# Side-chain requirements of a nanobody interface with the copper chaperone PCu(A)C

The target is the copper chaperone PCu(A)C from *Photobacterium damselae*: MKQLVAFFLMLLSSSTWSSQAEHIFVENAWMPIAPTNSTVRAVYLSIQNNSDHLAKLTKVHSPNSQAIELHTHQHQDGMMKMRKLDYITIPANGKITLKPHGDHLMLFDFHTTDNFPITLEFADGSHITTTVKQTK

The starting binder is a nanobody of 120 residues: QLQLVESGGGLVQPGGSLRLSCEASGFTVSSVDMAWYRQAPGKQRELVAFITISGSTFYADSVKGRFTISRDNAKNTVYLQMNSLRPEDTAIYYCAKNDYGSAGRRKTYWGKGTPVTVSS

Co-folded model of the target and the binder:
Amino acid sequence: MKQLVAFFLMLLSSSTWSSQAEHIFVENAWMPIAPTNSTVRAVYLSIQNNSDHLAKLTKVHSPNSQAIELHTHQHQDGMMKMRKLDYITIPANGKITLKPHGDHLMLFDFHTTDNFPITLEFADGSHITTTVKQTK
Amino acid sequence: QLQLVESGGGLVQPGGSLRLSCEASGFTVSSVDMAWYRQAPGKQRELVAFITISGSTFYADSVKGRFTISRDNAKNTVYLQMNSLRPEDTAIYYCAKNDYGSAGRRKTYWGKGTPVTVSS
Repeated sequence: MKQLVAFFLMLLSSSTWSSQAEHIFVENAWMPIAPTNSTVRAVYLSIQNNSDHLAKLTKVHSPNSQAIELHTHQHQDGMMKMRKLDYITIPANGKITLKPHGDHLMLFDFHTTDNFPITLEFADGSHITTTVKQTK
Repeated sequence: QLQLVESGGGLVQPGGSLRLSCEASGFTVSSVDMAWYRQAPGKQRELVAFITISGSTFYADSVKGRFTISRDNAKNTVYLQMNSLRPEDTAIYYCAKNDYGSAGRRKTYWGKGTPVTVSS
């Protein structure tokens, strides 16, 4: 009895939980063409979660942007409205796609014409970095 | 006090090489994202190379395959090895530390810059 309890506690204390980003795969990150001199840009991508636990995307940042916000489009009374999100949930063993007229990343004070990196931060503080391709 | 001191710039002929150094004080270069930016006359400052906390790297398309970012944690220094230099690489090169606060808003700490001129 005492030996089983001590062994169980030792197993719990030696366990390390996987990070959310460890099981995340980001695909097809892209930025559509925009009017000349636009400094507010949208980014779209797909996120696959291969974990049995949900993941929450809470922050995105880039050395090429002053700030990045998570946004959604909502249909309300025949109007399309954009709203800032505090997070985007990726279901356990699931995939989400940020796409035009849906959820998207909104980049502020963006100036480069080159491909560029973004870093996605999840609720547990884990990170993954991917390259965004600019559409011409 | 946070400081970033760039060195290693100068005049070089096309096809030549330079290694830029950025010695940091007041923080550890391995604990933050570090970057090199450049600014040519009359142009906006642009990202050249980026190294993450985990050691992942990114390069602007115009320098990819020619430039390499690295760090030496023992010297608390970030490097930019620049090979096959071209006249369009002429710029002031800036070492930068990028912080992203709780709201994800970027705050950049800049060095003074080191000039690089590529000309025959």

The site centres on two stretches of the target, Lys59 to Ala67 and Asp114 to Pro117, each part strand and part loop. The binder's CDR3 meets the first through Tyr100, Ser102, Arg105 and Arg106, while its CDR2 residue Phe58 and framework residue Asp61 meet the second. Binder Leu47 and Phe50 bridge the two, touching target Pro63 and Pro117. Numbering is sequential along each chain and follows no antibody scheme.

All structures and binding effects described here are computed predictions rather than laboratory measurements. Each round mutates the best design so far, the incumbent, and is judged against it.

## Round 1: Ser102→Arg

On this prediction, Ser102→Arg in CDR3 would make binding no different, and the incumbent stands. The serine's backbone hydrogen bond to target Lys59 gives way to a glancing contact. Hydrogen bonds from binder Asp61 to target Asp114 and from binder Arg106 to target Pro63 also disappear, apparently at little net cost.

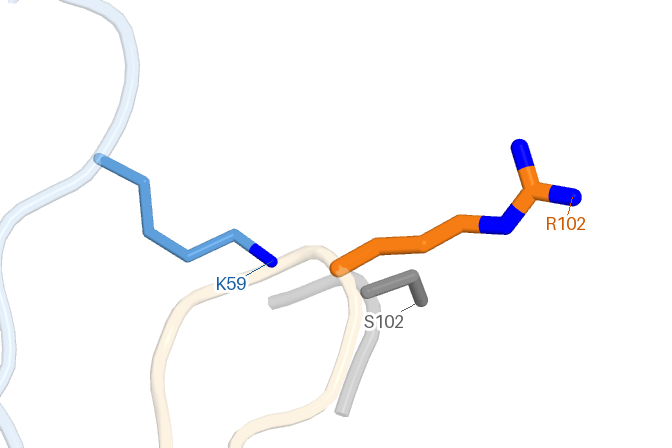
Ser102→Arg beside target Lys59, with the old side chain in gray, the new one in orange and target residues in blue. Throughout, dashed lines are the polar contacts of just the one model drawn; the text goes by what most predictions agree on, which may be fewer bonds.

## Round 2: Phe58→Ile

With Phe58→Ile in CDR2, binding is expected to decrease relative to the incumbent. The phenylalanine lies against target Asn115, Phe116 and Pro117, whereas the variant cannot be placed reliably on the target. A shorter, branched side chain probably covers this patch less well than a flat ring.

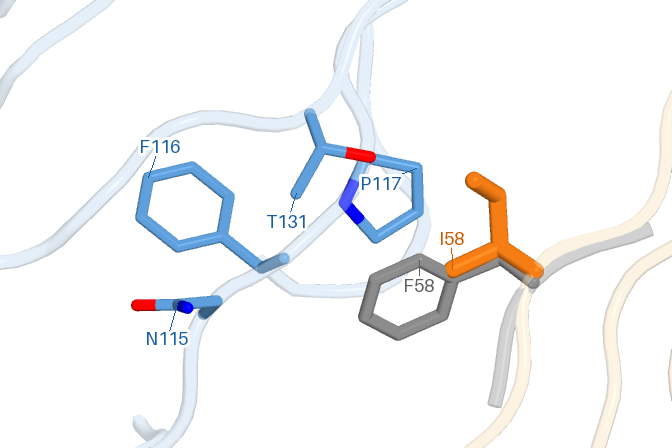
Phe58→Ile with target Asn115, Phe116, Pro117 and Thr131.

## Round 3: Tyr100→Thr

Tyr100→Thr in CDR3 seems to hurt predicted binding severely. Tyrosine rests against target His61 and Ser62, and with threonine no dependable complex emerges. Threonine retains a hydroxyl but lacks the ring's reach and surface, which may be what this position needs.

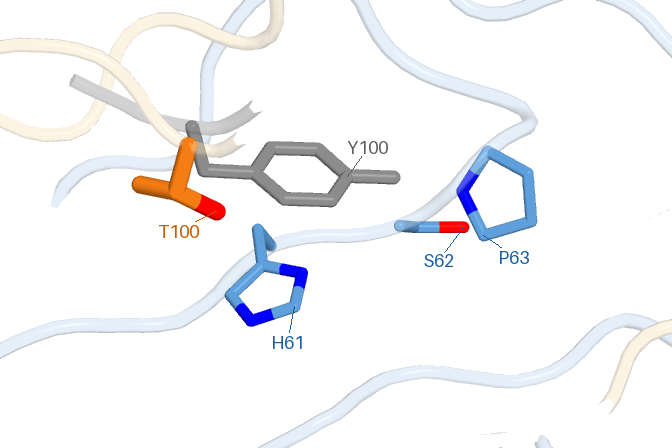
Tyr100→Thr with target His61, Ser62 and Pro63.

## Round 4: Tyr100→Pro

Relative to the incumbent, Tyr100→Pro greatly weakens the modelled association. The ring that meets target His61 and Ser62 is again removed, and the binder's placement becomes uncertain. Proline may also distort CDR3, although the threonine result suggests that losing the ring is damaging enough.

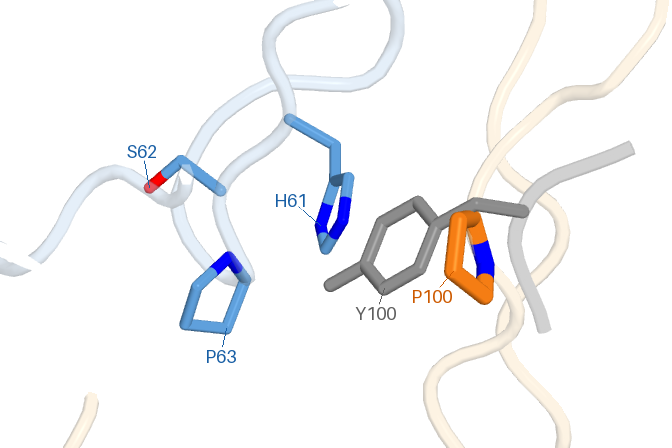
Tyr100→Pro beside target His61, Ser62 and Pro63.

## Round 5: Arg105→Tyr

By this prediction, Arg105→Tyr in CDR3 would leave binding much the same, so arginine stays. Both side chains lie against target Gln66, and the variant adds a hydrogen bond from the backbone of binder Gly101 to target Lys59. The Gln66 contact appears not to require a positive charge.

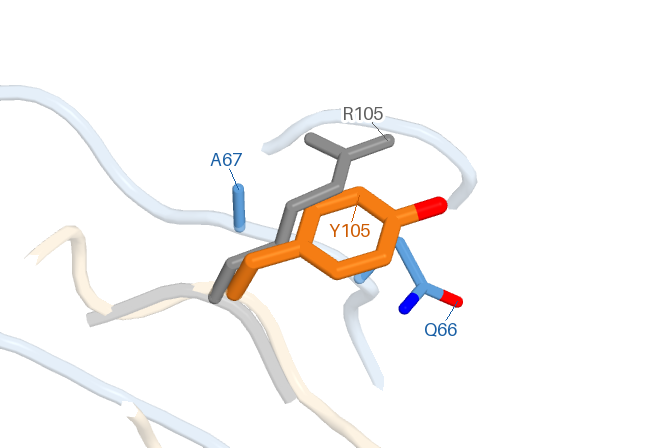
Arg105→Tyr with target Gln66 and Ala67.

## Round 6: Ser102→Pro

With Ser102→Pro, binding is expected to stay level with the incumbent, which is retained. Proline only grazes target Lys59, losing the serine's backbone hydrogen bond. Binder Leu47 also loses contact with target Asn64, and binder Asp61 its backbone bond to target Asp114, suggesting that these interactions are dispensable.

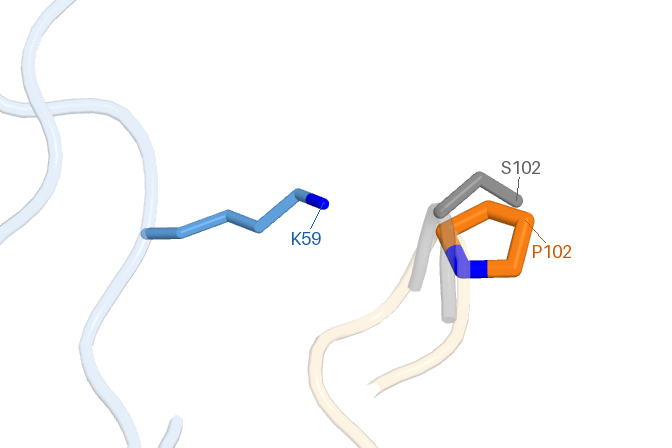
Ser102→Pro beside target Lys59.

## Round 7: Arg106→His

Arg106→His in CDR3 appears to do great harm to computed binding. Arginine fits against target Pro63 and Gln66, hydrogen bonding to the Pro63 backbone through its side chain and to Gln66 through its main chain. The variant has no trustworthy bound arrangement, perhaps because histidine is shorter, stiffer and mostly uncharged.

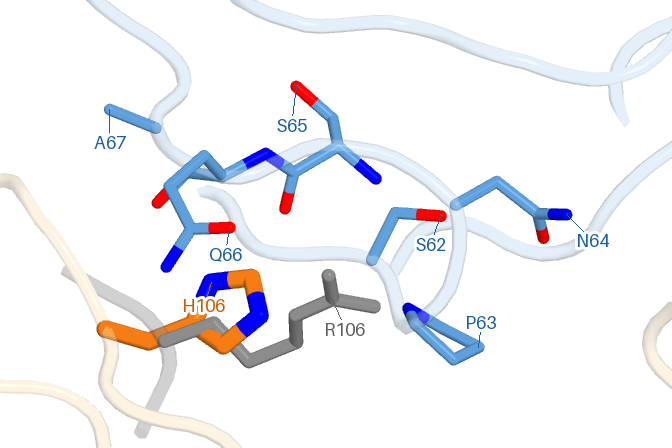
Arg106→His with the target stretch from Ser62 to Ala67.

## Round 8: Phe58→Arg and Arg105→Lys

Together, Phe58→Arg and Arg105→Lys sharply weaken the predicted association. The original residues touch target Asn115 to Pro117 and target Gln66, respectively, but the new complex is too uncertain to assign contacts. Earlier rounds make the loss of the ring the likelier cause, though neither mutation is tested alone.

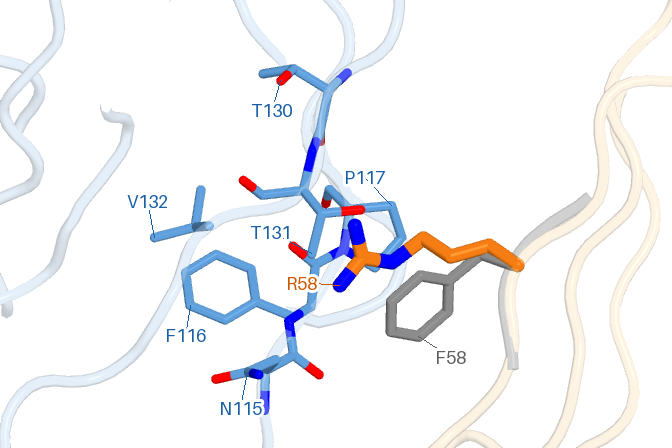
Phe58→Arg, with the variant laid onto the incumbent's pose, near target Asn115 to Pro117 and Thr130 to Val132.

## Round 9: Ser102→Gln

On this calculation, Ser102→Gln would make no real difference to binding, and it is not adopted. The backbone hydrogen bond to target Lys59 is lost, and glutamine finds no lasting partner on the target. As with arginine and proline, the position behaves as a tolerant edge of the interface.

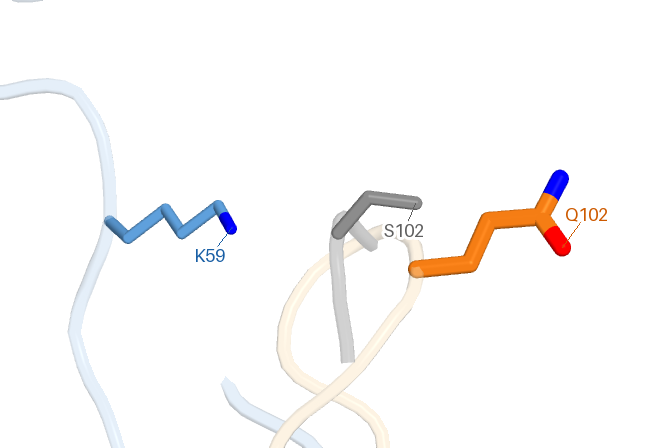
Ser102→Gln beside target Lys59.

## Round 10: Arg106→Lys

After Arg106→Lys, binding is expected to match the incumbent's, so arginine remains. Lysine reproduces the packing and hydrogen bonds with target Pro63 and Gln66. Elsewhere, binder Phe58 reaches target Thr131, and the backbone of binder Gly101 bonds to target Lys59. Set against histidine, this suggests that a long, flexible cation suits the exposed backbone of the target loop.

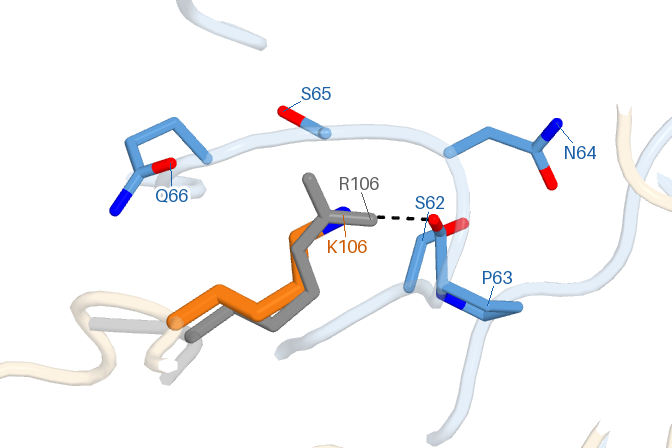
Arg106→Lys with the target stretch from Ser62 to Gln66.

## Round 11: Phe58→Ala and Ser102→Phe

Combining Phe58→Ala with Ser102→Phe seems to hurt predicted binding badly. No reliable geometry is obtained, so the new contacts are unknown. Alanine leaves only a methyl group where a ring covered target Asn115, Phe116 and Pro117. That plausibly matters more than any change near target Lys59, given the tolerance of binder position 102.

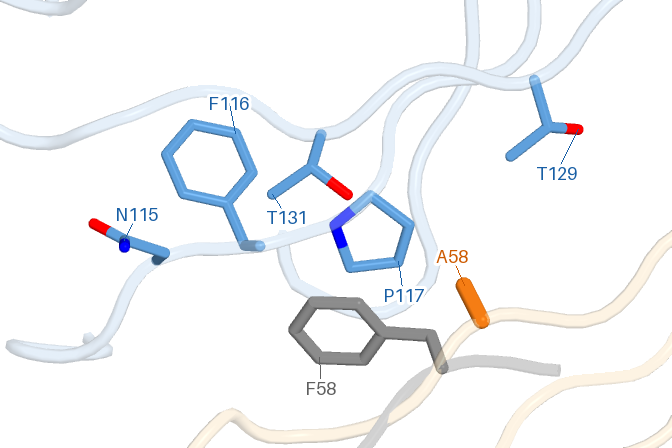
Phe58→Ala with target Asn115 to Pro117, Thr129 and Thr131.

## Round 12: Tyr100→Phe and Ser102→Phe

Tyr100→Phe with Ser102→Phe does not appreciably alter the modelled association, and the incumbent stays. Binder Phe100 keeps the contacts with target His61 and Ser62, implying that the ring matters more than the hydroxyl. Binder Phe102 lacks the bond to target Lys59 and makes no persistent contact, while binder Asp61 gains a hydrogen bond to target Asn115. Tolerance of Ser102→Phe here further implicates Phe58→Ala in the previous round.

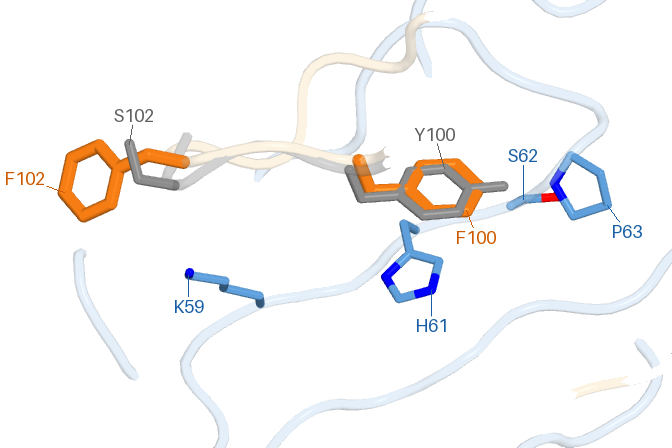
Tyr100→Phe and Ser102→Phe with target Lys59, His61, Ser62 and Pro63.

## Round 13: Asn98→Phe and Tyr100→Thr

On this prediction, Asn98→Phe with Tyr100→Thr, both in CDR3, would make binding much weaker. In the incumbent, the asparagine skims target Pro63 and the tyrosine covers target His61 and Ser62; the variant has no credible placement. Tyr100→Thr is already very damaging alone, so the round shows only that phenylalanine at binder position 98 does not rescue it.

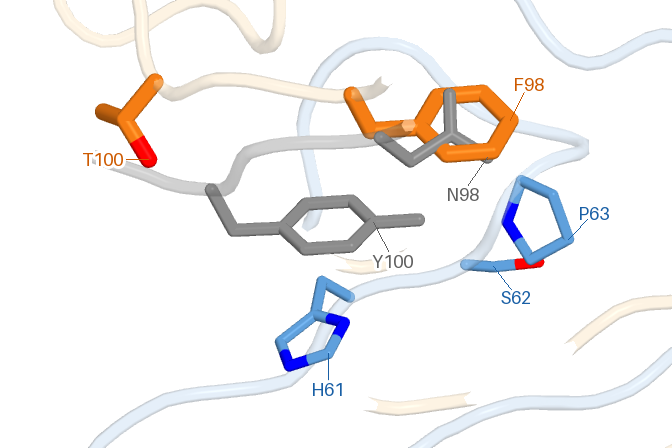
Asn98→Phe and Tyr100→Thr with target His61, Ser62 and Pro63.

## Round 14: Asn98→Val

With Asn98→Val, binding is expected to increase, and this variant becomes the incumbent. Where asparagine only brushes target Pro63, valine sits against it, plausibly because a compact nonpolar side chain complements the proline's hydrocarbon ring.

Other contacts shift as well. Binder Phe58 reaches target Thr131, and binder Asp61 trades its packing and backbone bond with target Asp114 for a hydrogen bond to target Asn115. Binder Leu47 leaves target Asn64, and binder Glu46 approaches the like charge of target Asp114.

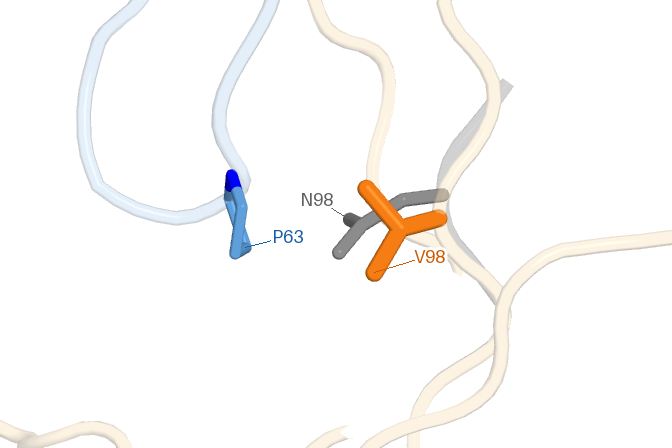
Asn98→Val beside target Pro63.

## Round 15: Phe50→Leu and Ala103→Gly

The pairing of Phe50→Leu in CDR2 and Ala103→Gly in CDR3 seems to help predicted binding, and both are carried forward. Leucine keeps the contacts with target Pro63 and Pro117, while binder position 103 has no consistent target contact before or after. Binder Arg106 gains a side-chain hydrogen bond to target Gln66, and binder Tyr37 loses its bond to the target Pro63 backbone. Leucine may fit the prolines better, or glycine may let CDR3 settle, but their contributions cannot be separated.

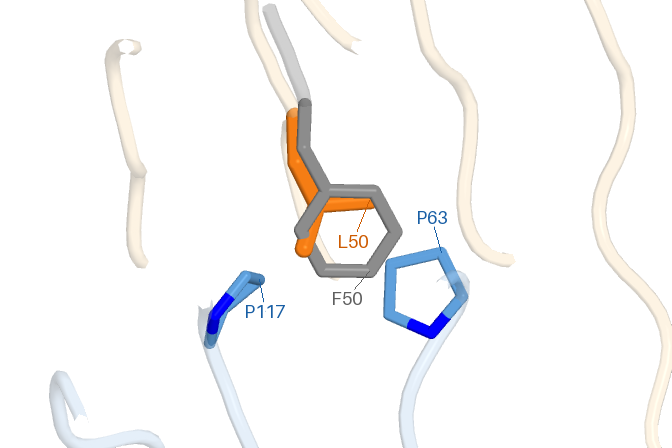
Phe50→Leu with target Pro63 and Pro117.

## Round 16: Leu50→Ile

Relative to the new incumbent, Leu50→Ile weakens the computed association, so leucine is kept. Leucine touches both target Pro63 and Pro117, whereas isoleucine retains only Pro63. Because the two are isomers, shape is the likely explanation: branching nearer the backbone seems to prevent the side chain from spanning both prolines.

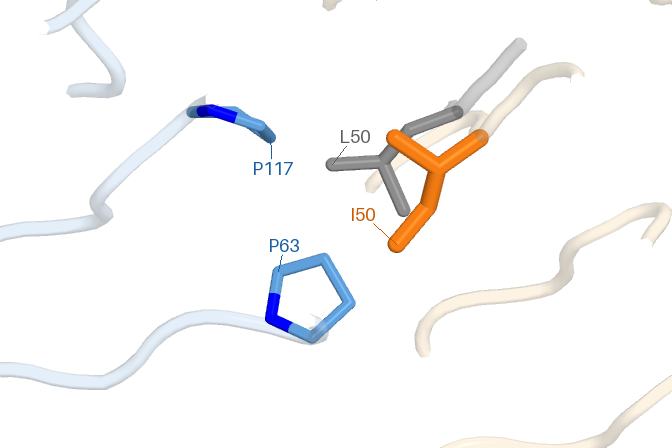
Leu50→Ile with target Pro63 and Pro117.

## Round 17: Asp33→Asn and Arg106→Gln

As predicted here, Asp33→Asn in CDR1 with Arg106→Gln would make binding far weaker, and neither is kept. The aspartate makes only marginal contact with target His61, while the arginine hydrogen bonds to target Pro63, Ser65 and Gln66. The variant cannot be positioned with confidence. Loss of the long cation would fit the histidine and lysine results, but Asp33→Asn may also contribute.

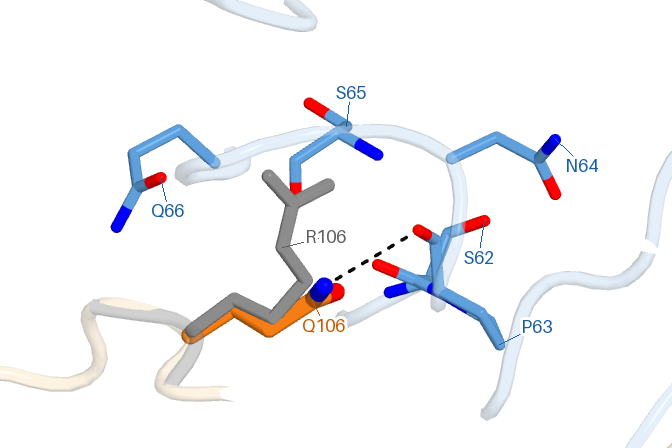
Arg106→Gln with the target stretch from Ser62 to Gln66.

## The resulting design: Phe50→Leu, Asn98→Val and Ala103→Gly

The best design of the series is the incumbent from round 15: QLQLVESGGGLVQPGGSLRLSCEASGFTVSSVDMAWYRQAPGKQRELVALITISGSTFYADSVKGRFTISRDNAKNTVYLQMNSLRPEDTAIYYCAKVDYGSGGRRKTYWGKGTPVTVSS

Its predicted binding is far better than that of the starting design, although the modelled interface carries only moderate confidence.

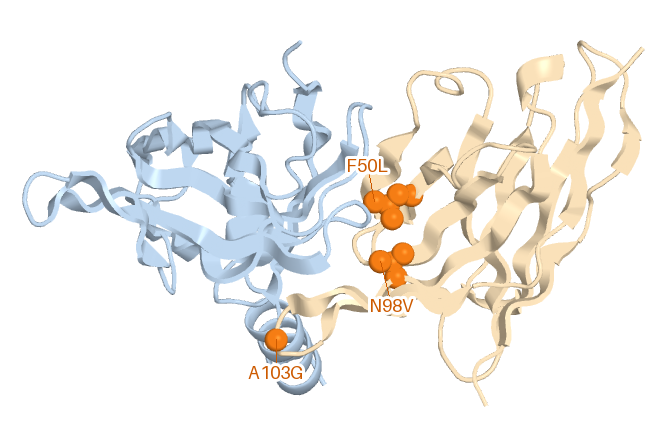
The whole final complex, with the target in pale blue, the binder in pale orange and side chains that differ from the start as orange spheres.

## What the target asks of a binder

The predictions favor well-fitted nonpolar side chains around target Pro63 and Pro117. Valine suits binder position 98, and leucine at position 50 spans both prolines, as does framework Leu47. The gain with Leu50 is seen only alongside Gly103.

Around this centre, they favor an aromatic ring at binder position 58, against target Asn115 to Pro117, and tyrosine or phenylalanine at binder position 100, against target His61 and Ser62. Binder position 106 does best with arginine or lysine, which can hydrogen bond to the target loop's backbone. Binder position 102 accepts varied chemistry and position 105 accepts tyrosine, with no predicted gain at either.

The binder changes to avoid, on these predictions, are non-aromatic replacements at 58 or 100, isoleucine at 50, and histidine or probably glutamine at 106.